# Design review: an antibody Fv against Aquifex aeolicus 7-cyano-7-deazaguanine reductase

The starting design is an antibody Fv that sits across strands, loops and a helix of the NADPH-dependent 7-cyano-7-deazaguanine reductase from Aquifex aeolicus. All structures and binding outcomes here are a model's predictions, not measurements.

Target: MEAKEKKYGEIEIEKAQLEAWPNPNPERDYMIEITFPEFTCLCPRSGYPDFATIKIRYIPDKYIVELKSLKLWLNKFRNRYISHEAATNEIYQALYDLLKPRFLEVVGDFHPRGNVHTVVRVRSDENYG

Starting design: VH: QVQLVQSGAEVKKPGSSVKVSCKASGGTGIALVISWVRQAPGQGLEYLGYILVIYGGARYNQKFKGRVTITADKSTSTAYMELSSLRSEDTAVYYCARDDHTPTGTTALAYWGQGTMVTVSS VL: DVVMTQSPLSLPVTLGQPASISCRSSQSLQTVFGTNQLYWFQQRPGQSPRRLIYKASNRDSGVPDRFSGSGSGTDFTLKISRVEAEDVGVYYCMQDLQSTDTFGQGTKLEIK

Structure prediction before any mutation:
Amino acid sequence: MEAKEKKYGEIEIEKAQLEAWPNPNPERDYMIEITFPEFTCLCPRSGYPDFATIKIRYIPDKYIVELKSLKLWLNKFRNRYISHEAATNEIYQALYDLLKPRFLEVVGDFHPRGNVHTVVRVRSDENYG
Amino acid sequence: QVQLVQSGAEVKKPGSSVKVSCKASGGTGIALVISWVRQAPGQGLEYLGYILVIYGGARYNQKFKGRVTITADKSTSTAYMELSSLRSEDTAVYYCARDDHTPTGTTALAYWGQGTMVTVSS
Amino acid sequence: DVVMTQSPLSLPVTLGQPASISCRSSQSLQTVFGTNQLYWFQQRPGQSPRRLIYKASNRDSGVPDRFSGSGSGTDFTLKISRVEAEDVGVYYCMQDLQSTDTFGQGTKLEIK
């Protein structure tokens, strides 16, 4: 065989796709908040790891995100060279396309680098204050 | 193959109620969402609401809230729309329709039933 | 409520000639990333509606390439490059930005 066997978690992450489940309470509006505190990706300029807390808030319509799939899908970023802004916007777009929620906010709260702290916020209502 | 098959035509008197069924087959997964849309003779399309078949939770167009009841039987993948206190202006073809849902996105009203004519006359 | 307005409401066309249908919404249908929640349906005489275009410009499987959708925000267009006899029917735009979908009034396409 040409390749060494991959670890179980590596295979799971490679195959991961975001999954949606039916919203059990479509008749009323309510907020779901998800925090993913151990997000990592690679700086496109230096190659050093970037670390972030990803915070997701949404009001579901027909669908809610399945949490195991979200965890695995976010872990796909760990070996990607991607900027703070691009990562946060890609997460937003993928969740919006999957769920088409009534409201979505995605926040990438990146660890400071060189005395600079970046927080990227994307909202469906574009009310940034 | 995705198919939506509706119950047959109905003739009703004003003040009564009607219940139309829509049986889904092919591609009936956990995320089955059935919407109801009506069309009065010679008129356009009007959205009534949707139901998530697995849970039976429904959401209605505010215009029809209180008169329309949408229900489902998940064991048969069948949705029902019941309209009460019928008036002559409720005469219409009633369609069910289904979203197309994939891991890459959801698109609205991809598949339609054949329609059910409901005639309200005195 | 998002109001959808179509023009023209009646569209007589000569076979083989192009046709164009306009749809306007009372508020923007564009999401943050430029995706537009606008759909086009065709209803042939005596038939159920059939979806032609999803999210403004994407043709459904089995829809001839003579149909195309374009536009963004509040202004959208459905074009048929060369009208065929089978294209006779009523065309509807629909918004899917909010949970209550709303349709335009319809445009009846007829062969002259």

H: and L: mark the binder's heavy and light chains, and unprefixed residues belong to the target. Numbering is sequential along each chain.

CDR-H1 and CDR-H2 cover Trp21, Pro22, Pro26, Lys62 and Tyr63, while CDR-L1 rests on the helix bearing Tyr92 and Tyr96. Salt bridges join H:Asp99 to Lys62 and L:Asp96 to Lys100. Each variant is built on the working design, the best so far.

## H:Arg59Glu

In CDR-H2, H:Arg59 hydrogen-bonds to the Pro26 backbone, forms a salt bridge with Asp29 and lies against the like-charged Arg102. Relative to the starting design, glutamate is predicted to strongly disfavor complex formation, and it is dropped. No reliable pose emerges, but replacing attraction to Asp29 with repulsion is a plausible cause.

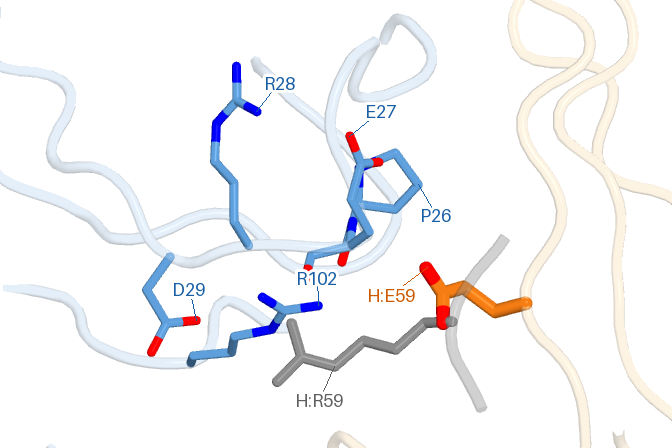
H:Arg59Glu near Pro26, Asp29 and Arg102, with the old side chain gray, the new one orange and target residues blue. In every panel, a dashed line is a polar contact in that particular model; only those that persist from model to model count as bonds in the text.

## H:Ile30Thr

H:Ile30 in CDR-H1 rests against Trp21. The model suggests that threonine leaves affinity about where it was, so isoleucine stays. Threonine only grazes Ala20, while CDR-L3 gains hydrogen bonds to Lys100 and Arg102, which may offset the lost packing.

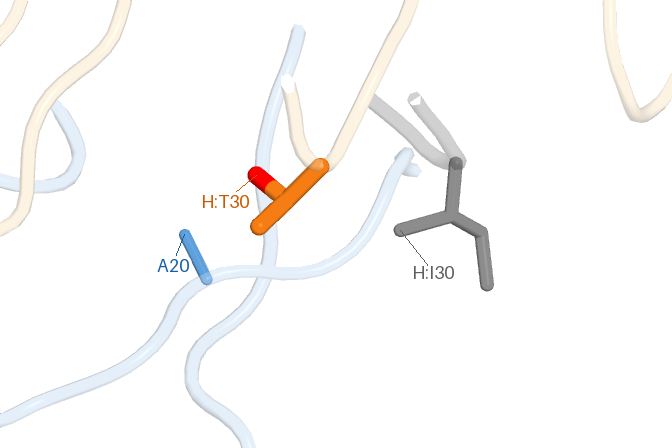
H:Ile30Thr near Ala20, with the old binder laid onto the new pose.

## H:Ile54Leu

H:Ile54 in CDR-H2 contacts Pro22. Carrying leucine, the modelled complex appears about as stable as before, and the replacement is not kept. Leucine reaches Trp21 as well as Pro22, and H:Tyr55 also engages Trp21, but these additions bring no evident benefit.

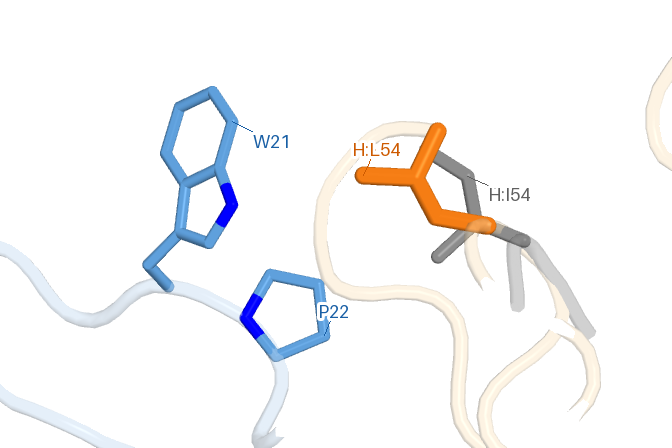
H:Ile54Leu beside Trp21 and Pro22.

## H:Leu52Phe, H:Arg59Leu, L:Leu97Ile and L:Ser99Leu

H:Leu52 in CDR-H2 nestles among Pro22, Pro26 and Lys62, and H:Arg59 pairs with Asp29. In CDR-L3, L:Leu97 skims Tyr96 and Lys100, and L:Ser99 skims Asp61 and Arg102. When all four replacements are introduced, predicted binding is greatly weakened, and the set is dropped. The pose is uncertain; crowding by phenylalanine or loss of polar groups could contribute, but no cause is isolated.

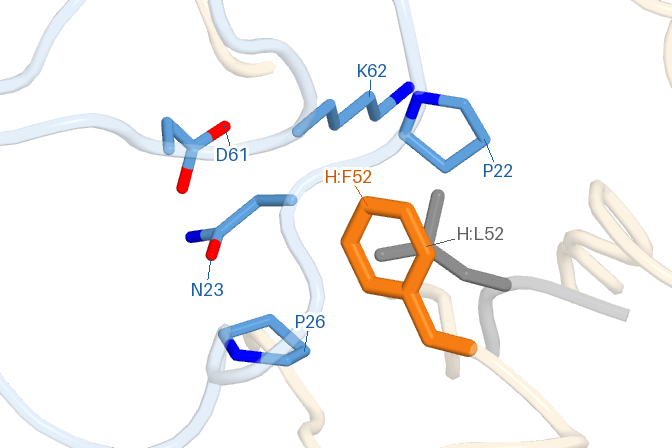
H:Leu52Phe near Pro22, Pro26 and Lys62.

## H:Ile54Phe and L:Val32Ile

H:Ile54 touches Pro22, and L:Val32 in CDR-L1 touches Tyr92 and Glu126. In the model, the pair seems to leave complex formation essentially unaffected, and neither is kept. Phenylalanine only brushes Pro22 and isoleucine keeps valine's partners, so the extra bulk apparently finds little to fill.

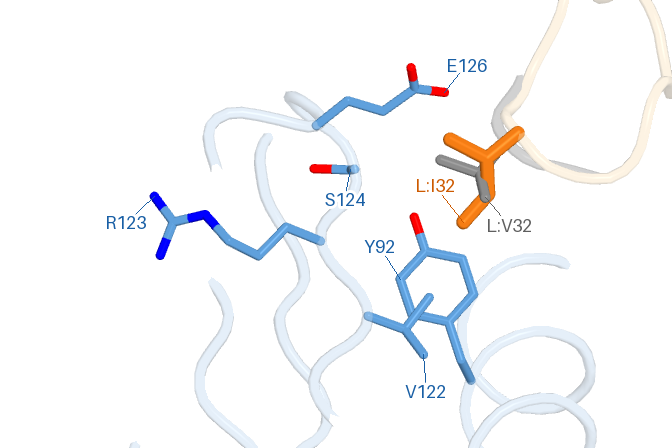
L:Val32Ile near Tyr92, Val122 and Glu126.

## H:Gly105Ser

H:Gly105 in CDR-H3 lightly touches Asp97 and Leu98 at the helix's end. The model suggests that serine leaves affinity higher than before, and this becomes the working design. Serine itself only grazes Leu98. However, H:His101 and H:Pro103 gain hydrogen bonds to the Ala20 backbone and L:Thr35 bonds to Asp97, while L:Asp96 loses its backbone bond to Lys100. Replacing flexible glycine may help by settling the loop's shape.

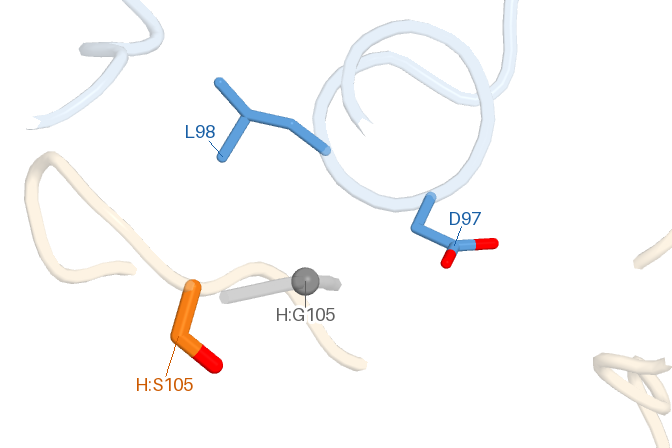
H:Gly105Ser beside Asp97 and Leu98.

## H:Arg59Tyr

H:Arg59 still bonds to Pro26 and Asp29 while sitting close to Arg102. Carrying tyrosine, the modelled complex appears more stable, and the replacement is kept. Tyrosine gives up those bonds but stays against Arg102, and L:Asp96 regains its backbone bond to Lys100. A neutral ring may suit this spot by preserving packing without charge repulsion.

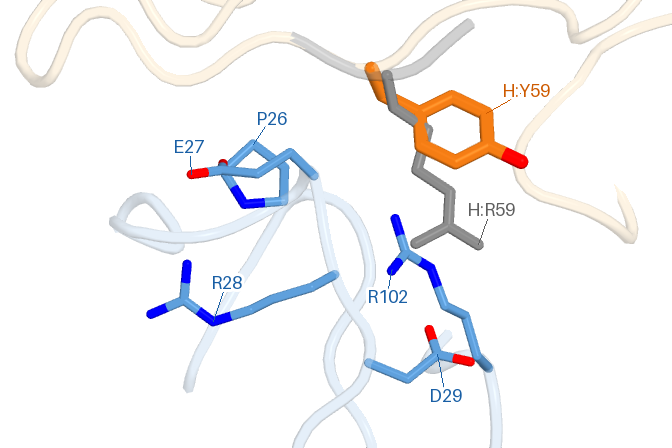
H:Arg59Tyr near Pro26, Asp29 and Arg102.

## H:Thr106Asn, L:Val32Ile, L:Phe33Leu and L:Gln98Phe

H:Thr106 in CDR-H3 contacts Tyr63 and bonds to the Leu98 backbone. L:Val32 now touches Val122 and Glu126, the L:Phe33 backbone bonds to Gln93, and L:Gln98 in CDR-L3 skims Lys100. When these replacements enter the working design, predicted binding is weakened, and they are dropped. The local hydrogen bonds survive and L:Ile32 shifts to Tyr92, but CDR-H1 loses contacts with Trp21 and Tyr63, and H:His101 loses its Ala20 bond. Those distant losses may explain the decline.

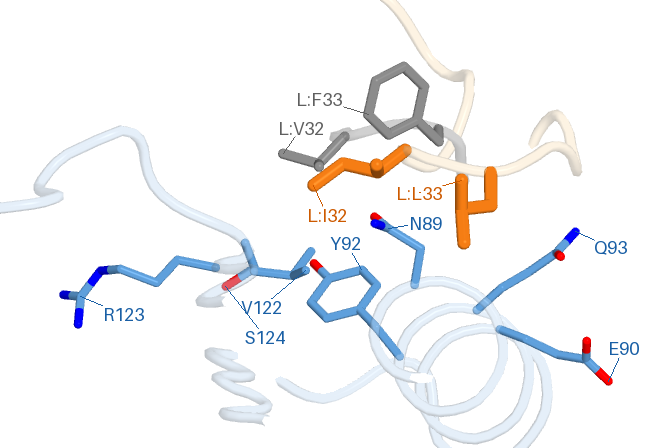
L:Val32Ile and L:Phe33Leu near Asn89, Tyr92, Gln93 and Val122.

## L:Val32Ile

Here L:Val32, lying against Val122 and Glu126, changes alone. Relative to the working design, isoleucine is predicted to leave complex formation about the same, so valine stays. Isoleucine makes only glancing contacts, including Tyr92 and Glu126, which suggests that close packing here matters little.

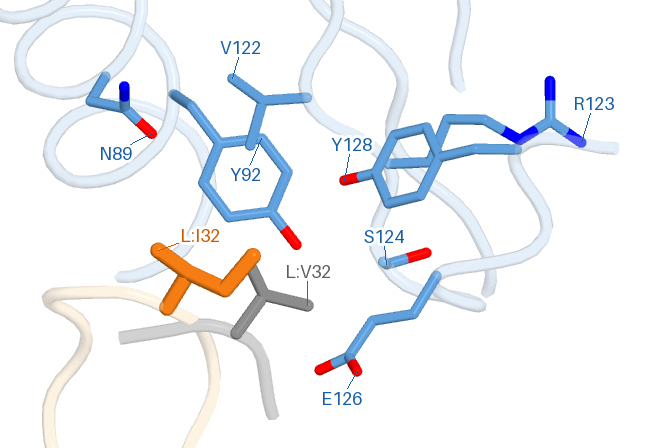
L:Val32Ile near Asn89, Tyr92, Val122, Glu126 and Tyr128.

## H:Pro103Asp

H:Pro103 in CDR-H3 lies against Glu19 and shares a backbone hydrogen bond with Ala20. The model suggests that aspartate leaves affinity far lower, and proline stays. The variant cannot be placed reliably. Greater flexibility or a negative charge near Glu19 may disturb this particular loop arrangement.

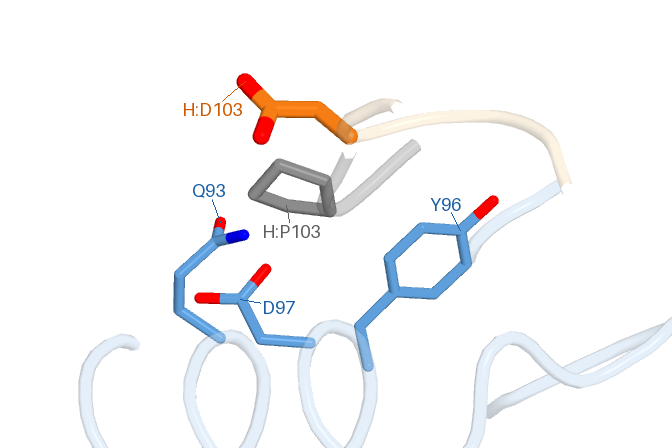
H:Pro103Asp with Gln93, Tyr96 and Asp97, the old binder laid onto the new pose.

## H:Ala31Leu, H:Pro103Asp, H:Thr106Ala and L:Val32Ile

H:Ala31 in CDR-H1 touches Pro22 and Tyr63. H:Pro103 meets Glu19 and Ala20, H:Thr106 meets Tyr63 and Leu98, and L:Val32 meets Val122 and Glu126. Carrying all four replacements, the modelled complex appears slightly more stable, and it becomes the working design.

H:Leu31 spans Ala20, Trp21, Pro22 and Tyr63. H:Ala106 keeps Tyr63 and bonds backbone to backbone with Asp97, while H:His101 moves its hydrogen bond from Ala20 to Leu98. L:Ile32 contacts Tyr92 and Glu126, and H:Asp103 only grazes Gln17, Leu18 and Leu98. Broader hydrophobic packing and a rearranged CDR-H3 may accommodate the aspartate, though no single replacement can be credited.

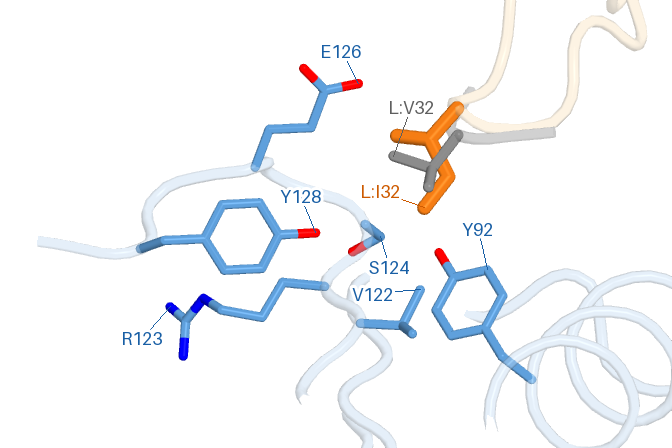
L:Val32Ile near Tyr92, Ser124 and Glu126.

## H:Tyr59Arg

This reversal replaces the tyrosine lying against Arg102. When arginine returns, predicted binding is essentially unchanged, and tyrosine stays. The Pro26 hydrogen bond and Asp29 salt bridge return, along with the like charge near Arg102, while L:Ser99 loses its bonds to Asp61 and Arg102. Tyrosine's earlier advantage therefore seems to depend on the surrounding design.

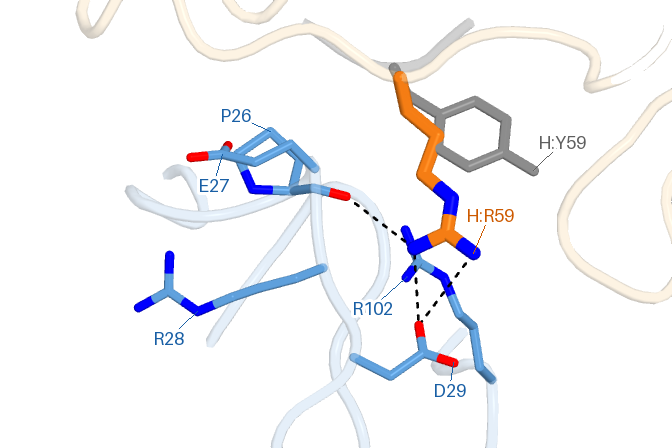
H:Tyr59Arg near Pro26, Asp29 and Arg102.

## H:Leu52Phe and H:Ala58Leu

In CDR-H2, H:Leu52 sits among Pro22, Pro26 and Lys62, while H:Ala58 skims Pro26 and Glu27. The pair is predicted to strongly disfavor complex formation and is dropped. Phenylalanine trades Pro26 for Tyr63, H:Val33 loses Lys62 and Tyr63, and H:Leu58 remains peripheral. The ring may displace neighboring side chains, although its effect is not isolated.

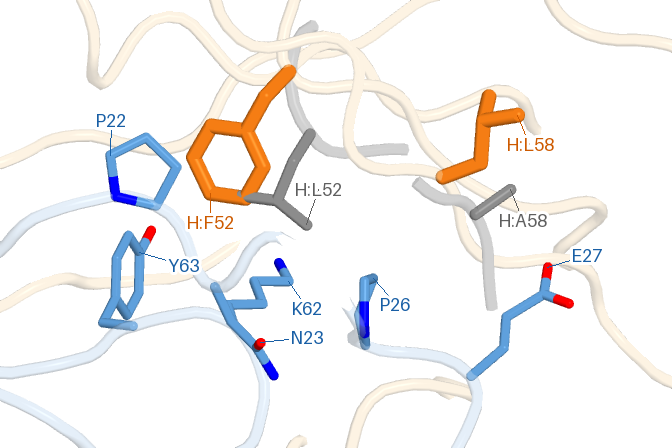
H:Leu52Phe and H:Ala58Leu near Pro22, Pro26, Glu27, Lys62 and Tyr63.

## H:Leu31Met, H:Tyr55Trp, H:Asp99Tyr and L:Leu97Asp

H:Leu31 covers the patch around Pro22, and H:Tyr55 lines Pro22, Asn23 and Pro24. H:Asp99 in CDR-H3 pairs with Lys62, and the L:Leu97 backbone bonds to Lys100. The model suggests that these replacements leave affinity far lower, and none is kept. No dependable pose results. Removing the Lys62 salt bridge is one possible cause among several.

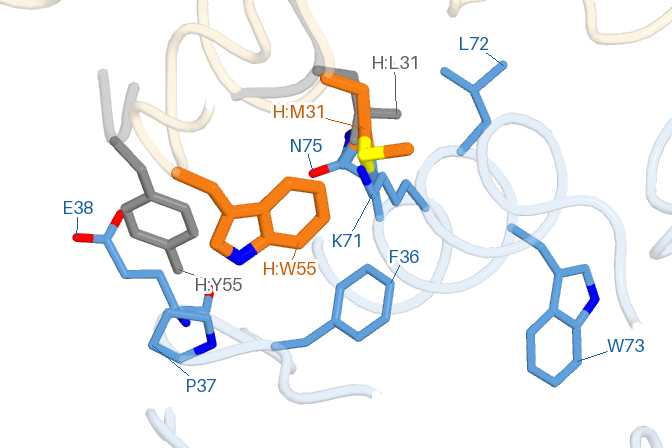
H:Tyr55Trp and H:Leu31Met with Phe36, Pro37, Lys71 and Trp73, the old binder laid onto the new pose.

## H:Ile54Leu and H:Asp103Pro

H:Ile54 contacts Pro22, while H:Asp103 only brushes Gln17, Leu18 and Leu98. Carrying both replacements, the modelled complex appears more stable, and both are kept. Leucine adds Trp21, proline keeps the same light contacts, and L:Gln37 reaches Lys100. Proline may stiffen the loop, which would fit the earlier single replacements, but those had different backgrounds and leucine may contribute here.

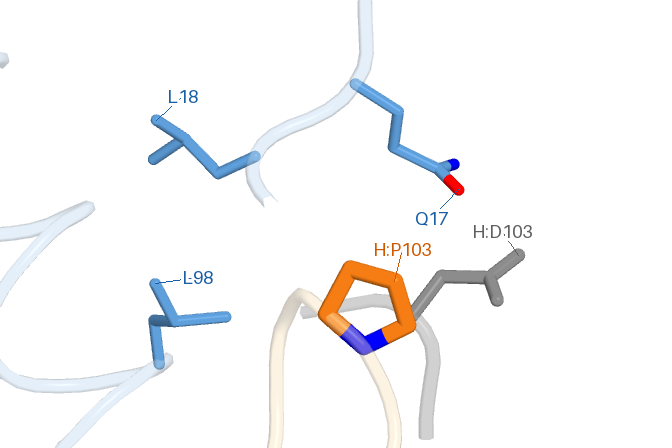
H:Asp103Pro near Gln17, Leu18 and Leu98.

## The resulting design and what the target wants

The best design overall is predicted to bind far better than the start. It carries H:Ala31Leu, H:Ile54Leu, H:Arg59Tyr, H:Gly105Ser, H:Thr106Ala and L:Val32Ile, and its interface is modelled with confidence.

Final design: VH: QVQLVQSGAEVKKPGSSVKVSCKASGGTGILLVISWVRQAPGQGLEYLGYILVLYGGAYYNQKFKGRVTITADKSTSTAYMELSSLRSEDTAVYYCARDDHTPTSATALAYWGQGTMVTVSS VL: DVVMTQSPLSLPVTLGQPASISCRSSQSLQTIFGTNQLYWFQQRPGQSPRRLIYKASNRDSGVPDRFSGSGSGTDFTLKISRVEAEDVGVYYCMQDLQSTDTFGQGTKLEIK

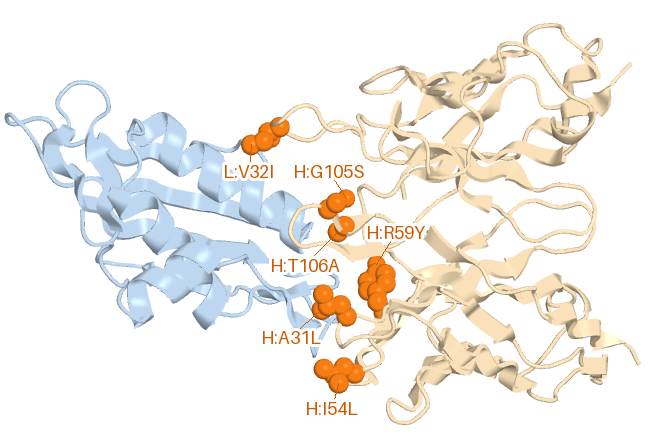
The whole final complex, with the target pale blue, the binder pale orange and side chains that differ from the start as orange spheres.

The predictions favor aliphatic cover over Trp21, Pro22, Pro26 and Tyr63, supplied by H:Leu31, H:Val33, H:Leu52 and H:Leu54, with H:Tyr55 alongside. The favored design keeps H:Asp99 and L:Asp96 opposite Lys62 and Lys100, and offers Asp61 and Arg102 hydrogen bonds from H:Tyr50 and L:Ser99. On the helix, it retains the aromatic L:Phe33.

In CDR-H3, the model prefers H:Ser105 and H:Pro103, probably for loop shape, and accepts the small H:Ala106 against Tyr63. Tyrosine suits H:59, with arginine comparable in a later background. Modest changes at H:30, H:54 and L:32 matter little alone.

The predictions argue against glutamate at H:59 and against introducing aspartate alone at H:103. With less certainty, because these appear only in combinations, they also discourage phenylalanine at H:52 and removal of the acid facing Lys62.